The target is a DUF1491 family protein from Hyphomicrobiales.

Target sequence: MRLTSDFWCSAFMRQIRAEGGFAYLTRRGSQEAGAIFILFRRNDGFIDLYAPAPQSAYQGDQNYDDRQFMSVLLSSKEDVVVDKLEKELRFDPDLWLVEVENYNSNTLPHFVHVLNLE

Starting minibinder: GDLDFTVEDEREVDELIDALVRGDLAKAAAILREILRRLFPNVSEDQLREVFNRLARHAAQRRPGESDRELKRSLGRQFFQGLDQLAAAEAAQ

Computed backbone of the complex, before any changes:
Amino acid sequence: MRLTSDFWCSAFMRQIRAEGGFAYLTRRGSQEAGAIFILFRRNDGFIDLYAPAPQSAYQGDQNYDDRQFMSVLLSSKEDVVVDKLEKELRFDPDLWLVEVENYNSNTLPHFVHVLNLE
Amino acid sequence: GDLDFTVEDEREVDELIDALVRGDLAKAAAILREILRRLFPNVSEDQLREVFNRLARHAAQRRPGESDRELKRSLGRQFFQGLDQLAAAEAAQ
Repeated sequence: MRLTSDFWCSAFMRQIRAEGGFAYLTRRGSQEAGAIFILFRRNDGFIDLYAPAPQSAYQGDQNYDDRQFMSVLLSSKEDVVVDKLEKELRFDPDLWLVEVENYNSNTLPHFVHVLNLE
Repeated sequence: GDLDFTVEDEREVDELIDALVRGDLAKAAAILREILRRLFPNVSEDQLREVFNRLARHAAQRRPGESDRELKRSLGRQFFQGLDQLAAAEAAQ
């Protein structure tokens, strides 16, 4: 069973905060299963942006997937990230956005499923 | 922070921050009081007022052209820093 976006984001933010980082849901979507984007501000100030992985990229041995993500921007400047988010919002105005900063790693916690698409 | 937030707590914080962004200070104050009294039953009125005044002042200093996202992020940071300060003060007693 897949968690709602509200519960997933809440659990994610609690884990970030428990590890000393800052996290906040800067945009709530209106749909319970809405797409979640993660804006991860690295310790050098550059940003990784994560979006839901397309269903076709999921590993095929899972019957029901928890949320999987892929990076859509890596080590990007603020203005590039803002432009990308504006385009995503025009396509999906119901997306959820969680922002992270001051985390004790330059990568997302291991419990977040991030797909490596080369 | 080491605070355990429920989904319901996060929804209330979102309502608080939304109220601050749109300048509904009466609603923001009411929501903040409910959150802080639940998390810190012994919080004083002076402590409540101090946390609220910091948030309201920060919201009022919004720059022209500053996006809602940027303001919500910084208000969220201020709110959680305030909670950490209250938790530290409570632990010192």

No experiments stand behind the structures or binding outcomes here; all of them are computed predictions.

The first variant combined Phe5→Leu and Arg11→Gln. The binder's Phe5 made a backbone hydrogen bond to target Arg14, while its Arg11, in helix 1, formed a salt bridge with target Asp6 and sat near the like-charged Arg28. Introducing the pair lowered predicted binding, so the starting design remained the current lead. Leu5 only grazed the target, and Gln11 hydrogen-bonded to Asp6. Trading a charge pair for a neutral bond may have cost more than the relief from repulsion was worth.

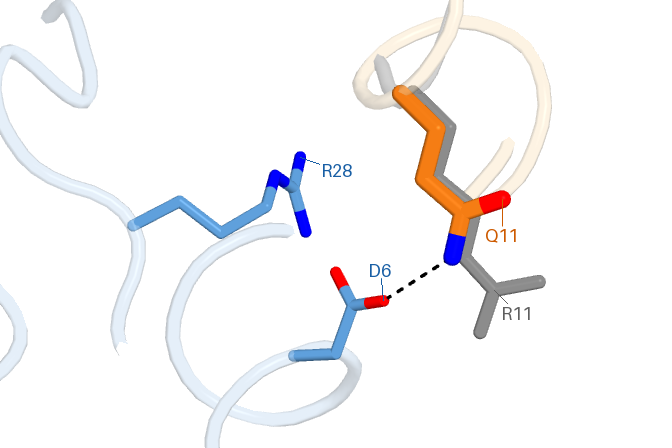
Arg11→Gln with target Asp6 and Arg28, showing the old side chain in gray, the new one in orange and target residues in blue. Here and below, any dashes link polar atoms that lie close in one sampled model; a bond that most other predictions lack is treated as absent in the text.

Next came Asp14→Gly and Arg77→Glu. Asp14 paired with target Arg28, and Arg77, in helix 4, lay against target Phe22 and paired with Glu101. When these were introduced, the modelled complex was far weaker, with no reliable binding position. Both salt bridge partners had been removed, and an acid at 77 would probably repel Glu101.

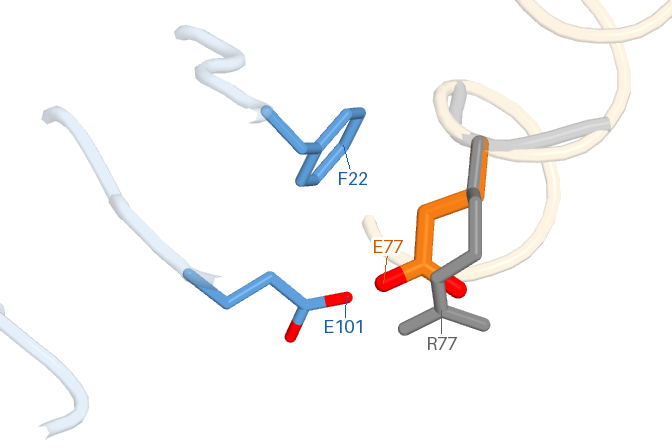
Arg77→Glu overlaid on the earlier design's pose, with target Phe22 and Glu101.

Glu10→Ser and Phe80→Met both changed residues touching target Arg17. Glu10 formed a salt bridge with it and also contacted target Ser10 and Met13, while Phe80 rested against it. Following these replacements, predicted binding was severely impaired and the binder could not be placed with confidence. Arg17 may need an acid for its charge, a ring to lie against, or both.

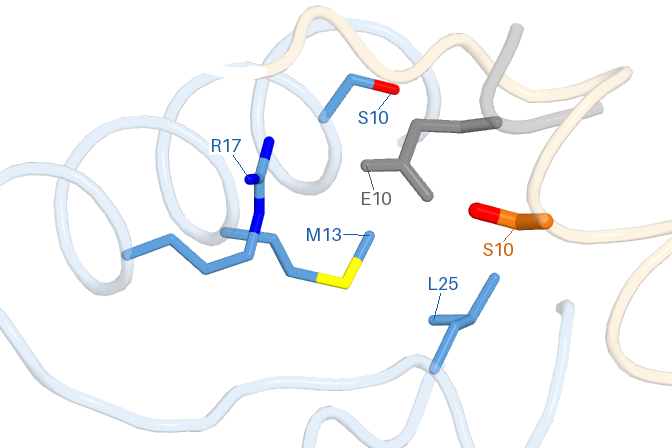
Glu10→Ser with target Ser10, Met13, Arg17 and Leu25.

Another variant paired Phe5→Leu, at the backbone contact with target Arg14, with Val7→Glu. Val7, in helix 1, packed against target Asp6 and Phe7. The prediction marked this as probably a much worse binder. Leu5 again made only glancing contact. Glu7 still reached Phe7 but put a negative charge beside Asp6, a likely source of repulsion.

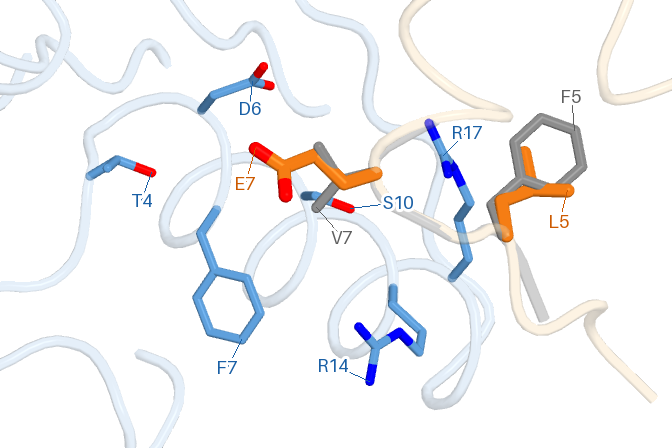
Val7→Glu and Phe5→Leu with target Asp6, Phe7, Ser10, Arg14 and Arg17.

Val13→Tyr, Ile17→Arg and Arg69→Trp were tried together. Val13 brushed target Tyr24, and Ile17 packed against it. Arg69, in helix 4, contacted target Thr26 and formed salt bridges with Glu78 and Glu99, despite the nearby Arg41. In the model, the combination seemed to hurt binding badly, and no dependable pose emerged. Tryptophan cannot balance those acids, though added bulk and charge near Tyr24 could also have been responsible.

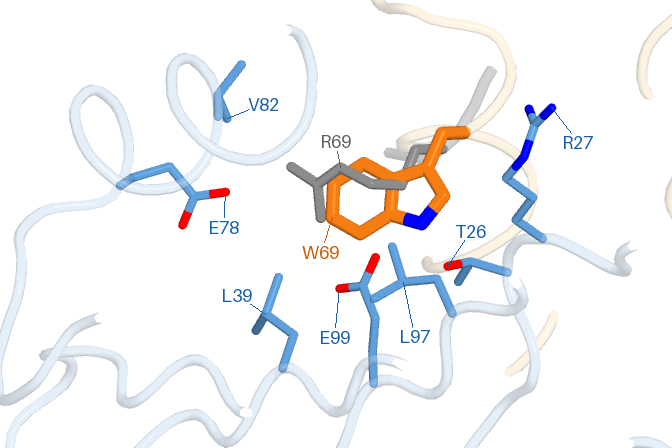
Arg69→Trp overlaid on the earlier design's pose, with target residues including Thr26, Glu78 and Glu99.

Val7→Asn, Lys72→Asn and Phe80→Val changed the valine against target Asp6 and Phe7, a lysine that skimmed target Tyr24 and Thr26, and the ring on target Arg17. This variant behaved as a heavily compromised binder in the prediction, and its placement was uncertain. A polar group at 7 and a smaller one at 80 plausibly weakened two packing contacts at once.

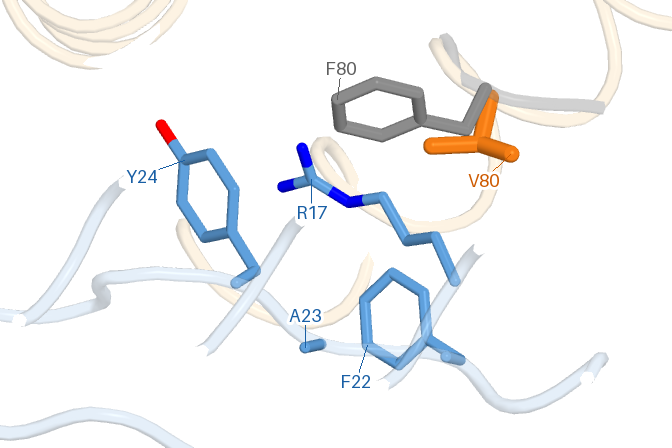
Phe80→Val overlaid on the earlier design's pose, with target Arg17, Phe22, Ala23 and Tyr24.

Val7→Arg came with Arg73→Tyr. Val7 sat against target Asp6 and Phe7, and Arg73, in helix 4, bridged target Glu99 and Glu101 close to Arg41. Introducing them was predicted to lower binding sharply, leaving no trustworthy pose. Tyrosine would forfeit both salt bridges, and arginine may be a poor substitute for a compact nonpolar group at 7.

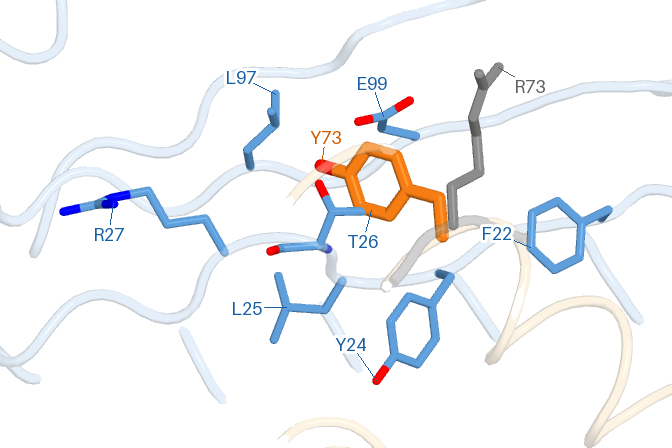
Arg73→Tyr overlaid on the earlier design's pose, with target residues including Phe22, Tyr24 and Glu99.

Arg11→Asp, Val13→Tyr and Lys72→Tyr altered the partner of target Asp6 and two residues lightly touching target Tyr24. When all three were introduced, the computed complex was much weaker and had no well-defined arrangement. Reversing the charge at 11 removed the partner for Asp6, and two new rings may have crowded Tyr24.

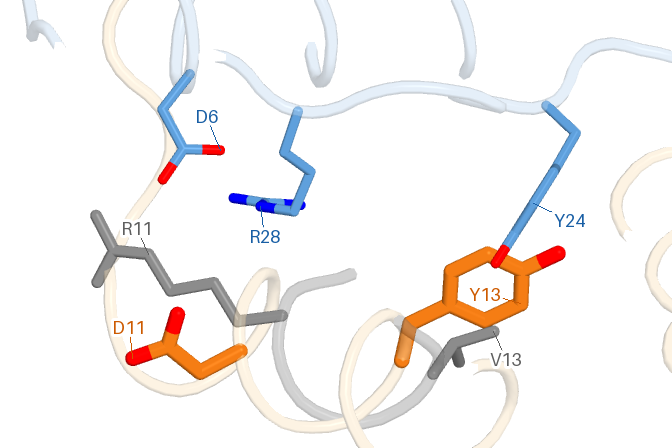
Arg11→Asp and Val13→Tyr overlaid on the earlier design's pose, with target Asp6, Tyr24 and Arg28.

Glu50→Asp changed a helix 3 residue with no persistent target contact, and Gly76→Tyr changed a helix 4 residue just within reach of target Phe22 and Tyr24. Following these replacements, the complex showed impaired predicted binding. Asp50 stayed clear of the target, while Tyr76 packed against Tyr24 and hydrogen-bonded to the backbone of target Leu25. The binder's Ile17 lost Tyr24, however, and its Arg73 gave up the salt bridge to target Glu99 and came to rest against Arg41. Those shifts may have outweighed the ring's new contacts.

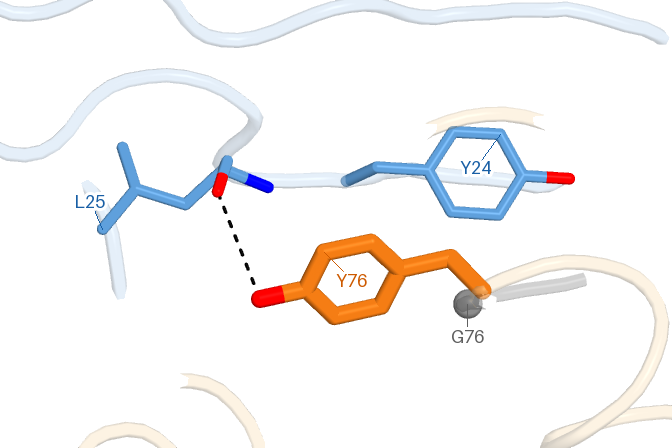
Gly76→Tyr with target Tyr24 and Leu25.

Gly1→Gln and Arg69→Val involved the binder's N-terminus, which grazed target Arg17 and Ala18, and the arginine paired with target Glu78 and Glu99. The computed verdict was probably a far worse binder, with no credible pose. Since Gly1 contributed so little contact, losing the long, positive side chain at 69 was the likelier cause.

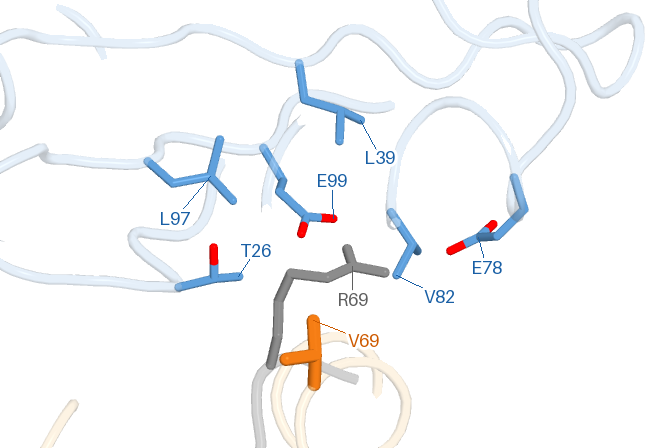
Arg69→Val with target residues including Thr26, Glu78 and Glu99.

Asp2→His, Phe5→Leu and Arg77→Lys were then applied, still to the starting design. Asp2 had no lasting target contact, Phe5 made its backbone bond to target Arg14, and Arg77 engaged target Phe22 and Glu101. This set seemed to help predicted binding, and it became the current lead. His2 and Leu5 touched the target only lightly, and the binder's Asp4 gained contact with Arg14. Lys77 kept the Phe22 contact and the salt bridge while also packing against Glu101, so lysine may have fitted more snugly. No single replacement could be credited, and Leu5 had also appeared in two variants predicted to be weaker.

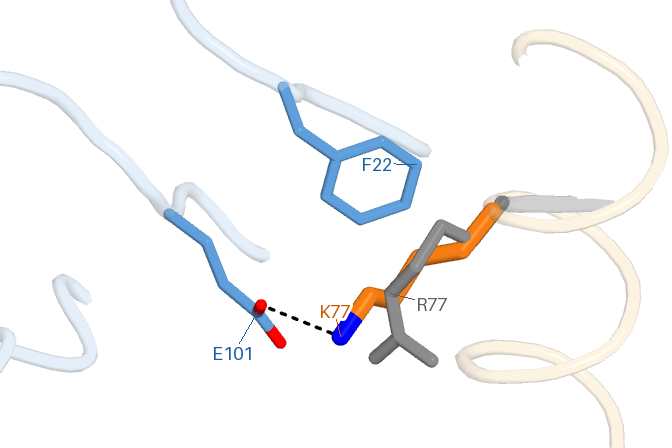
Arg77→Lys with target Phe22 and Glu101.

On this new background came His58→Leu, Ser74→Glu and Gly76→Tyr. His58 in helix 3 and Ser74 in helix 4 had no consistent target contacts, and Gly76 skimmed target Phe22. The variant behaved as a compromised binder in the model and was dropped. Leu58 and Glu74 stayed off the target, while Tyr76 again engaged target Tyr24 and the Leu25 backbone. Once more the binder's Ile17 lost Tyr24 and its Arg73 lost target Glu99, suggesting that fitting the ring came at a price.

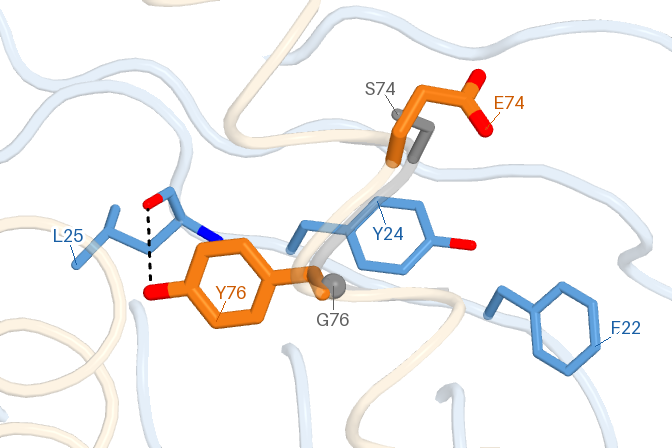
Gly76→Tyr and Ser74→Glu with target Phe22, Tyr24 and Leu25.

His2→Trp, Val7→Leu and Arg11→Asp were also made on the current lead, where His2 brushed target Arg17, Val7 packed against target Phe7, and Arg11 paired with target Asp6. Introducing them lowered predicted binding greatly, despite several new contacts. Trp2 lay on Arg17, Leu7 reached target Asp6, Phe7 and Ser10, and Asp11 formed a salt bridge with target Arg28. The binder's Phe80 gained target Phe22, but its Asp4 and Lys77 lost their packing on target Arg14 and Glu101. A bridge to Arg28 may not make up for abandoning Asp6, though the contacts did not fully explain so large a drop.

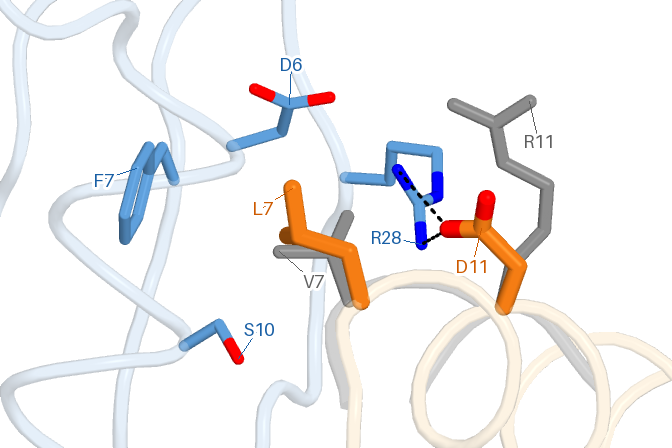
Val7→Leu and Arg11→Asp with target Asp6, Phe7, Ser10 and Arg28.

Ile17→Gln, Arg69→Leu and Phe80→Leu changed the residues facing target Tyr24, the Glu78/Glu99 pair and Arg17, respectively. When they were introduced, the predicted complex was far weaker and its geometry unreliable. Leucine offers neither the charge of Arg69 nor the flat face of Phe80, and either loss could have mattered.

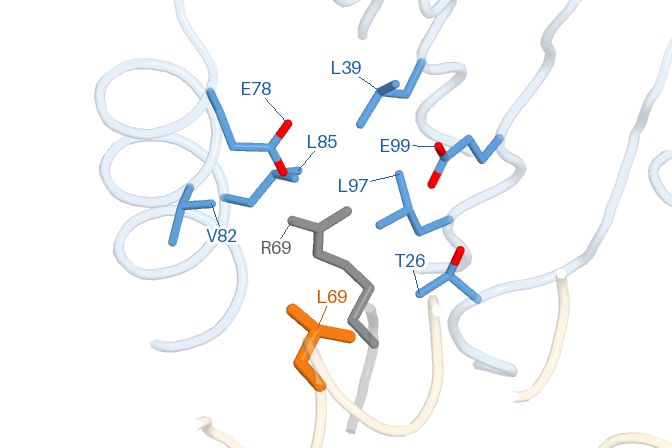
Arg69→Leu with target residues including Thr26, Glu78 and Glu99.

Val7→Asn, Arg69→Tyr and Lys77→Gln replaced the valine on target Phe7 and the positive residues paired with target Glu78, Glu99 and Glu101. Following this change, modelled binding was drastically impaired, with no convincing pose. Removing two positive charges opposite an acidic patch was a likely contributor.

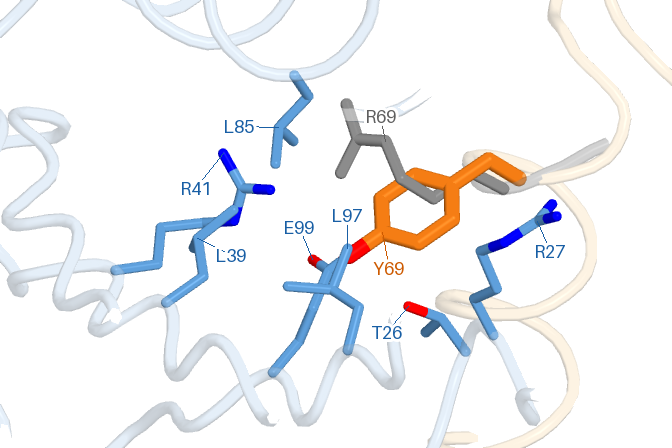
Arg69→Tyr overlaid on the earlier design's pose, with target residues including Thr26, Arg41 and Glu99.

Asp14→Ser was combined with Gly76→Tyr. In the current lead, Asp14 formed a salt bridge with target Arg28 and Gly76 grazed target Phe22. The prediction marked this as probably a better binder, and it took over as the current lead. Ser14 hydrogen-bonded to Arg28 and packed against target Leu25, while Tyr76 made its familiar contacts with target Tyr24 and the Leu25 backbone. In helix 1, Val7 gained target Ala11, Glu10 gained target Ser10 and Arg14, and Arg11 no longer sat close to Arg28. The binder's Ile17 again lost Tyr24, and its Asp4 lost Arg14. Because Tyr76 had featured in two variants predicted to be weaker, its value apparently depended on its companions. The smaller serine may have let helix 1 settle in a way that accommodated the ring, but it was never tested alone.

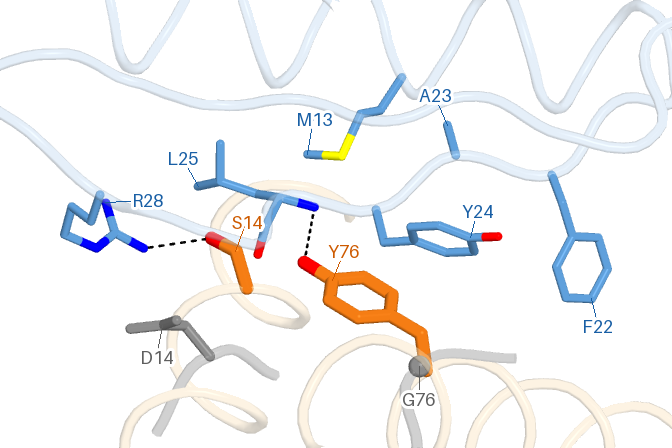
Gly76→Tyr and Asp14→Ser with target residues including Tyr24, Leu25 and Arg28.

That variant was the best overall. It carried Asp2→His, Phe5→Leu, Asp14→Ser, Gly76→Tyr and Arg77→Lys, had a confidently modelled interface, and was predicted to bind far better than the starting design.

Final sequence: GHLDLTVEDEREVSELIDALVRGDLAKAAAILREILRRLFPNVSEDQLREVFNRLARHAAQRRPGESDRELKRSLYKQFFQGLDQLAAAEAAQ

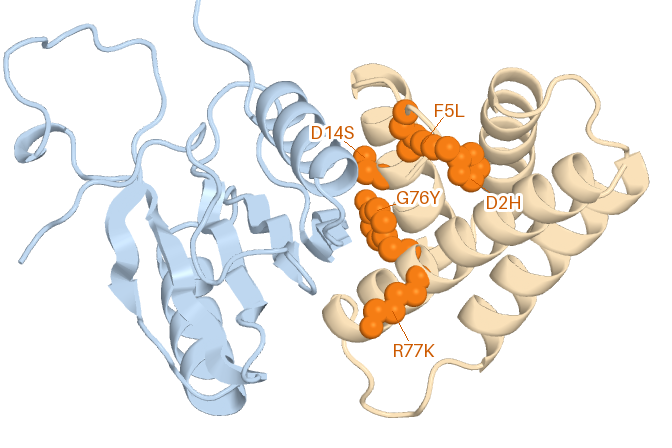
The final complex, with the target in pale blue, the binder in pale orange and side chains that differ from the start as orange spheres.

For this target, the predictions favored positive side chains along binder helix 4: Arg69 for target Glu78 and Glu99, and Arg73 and Lys77 for Glu101. Phe80 supplied a ring against target Arg17, and Lys72 hydrogen-bonded to the backbone of target Thr26. On helix 1, they favored a compact nonpolar Val7 against target Phe7, an acidic Glu10 for target Arg17 and a basic Arg11 for target Asp6. Target Arg28 was met by the binder's Ser14 and Asp18, and target Arg14 by the backbone of Leu5. Tyr76, against target Tyr24 and the Leu25 backbone, was favored only in the company of Ser14.

The predictions disfavored removing the positive charge at binder positions 11, 69, 73 or 77, putting polar or charged groups at 7, and giving up the acid at 10 or the ring at 80. Every variant changed several residues, so these preferences are inferences from combinations.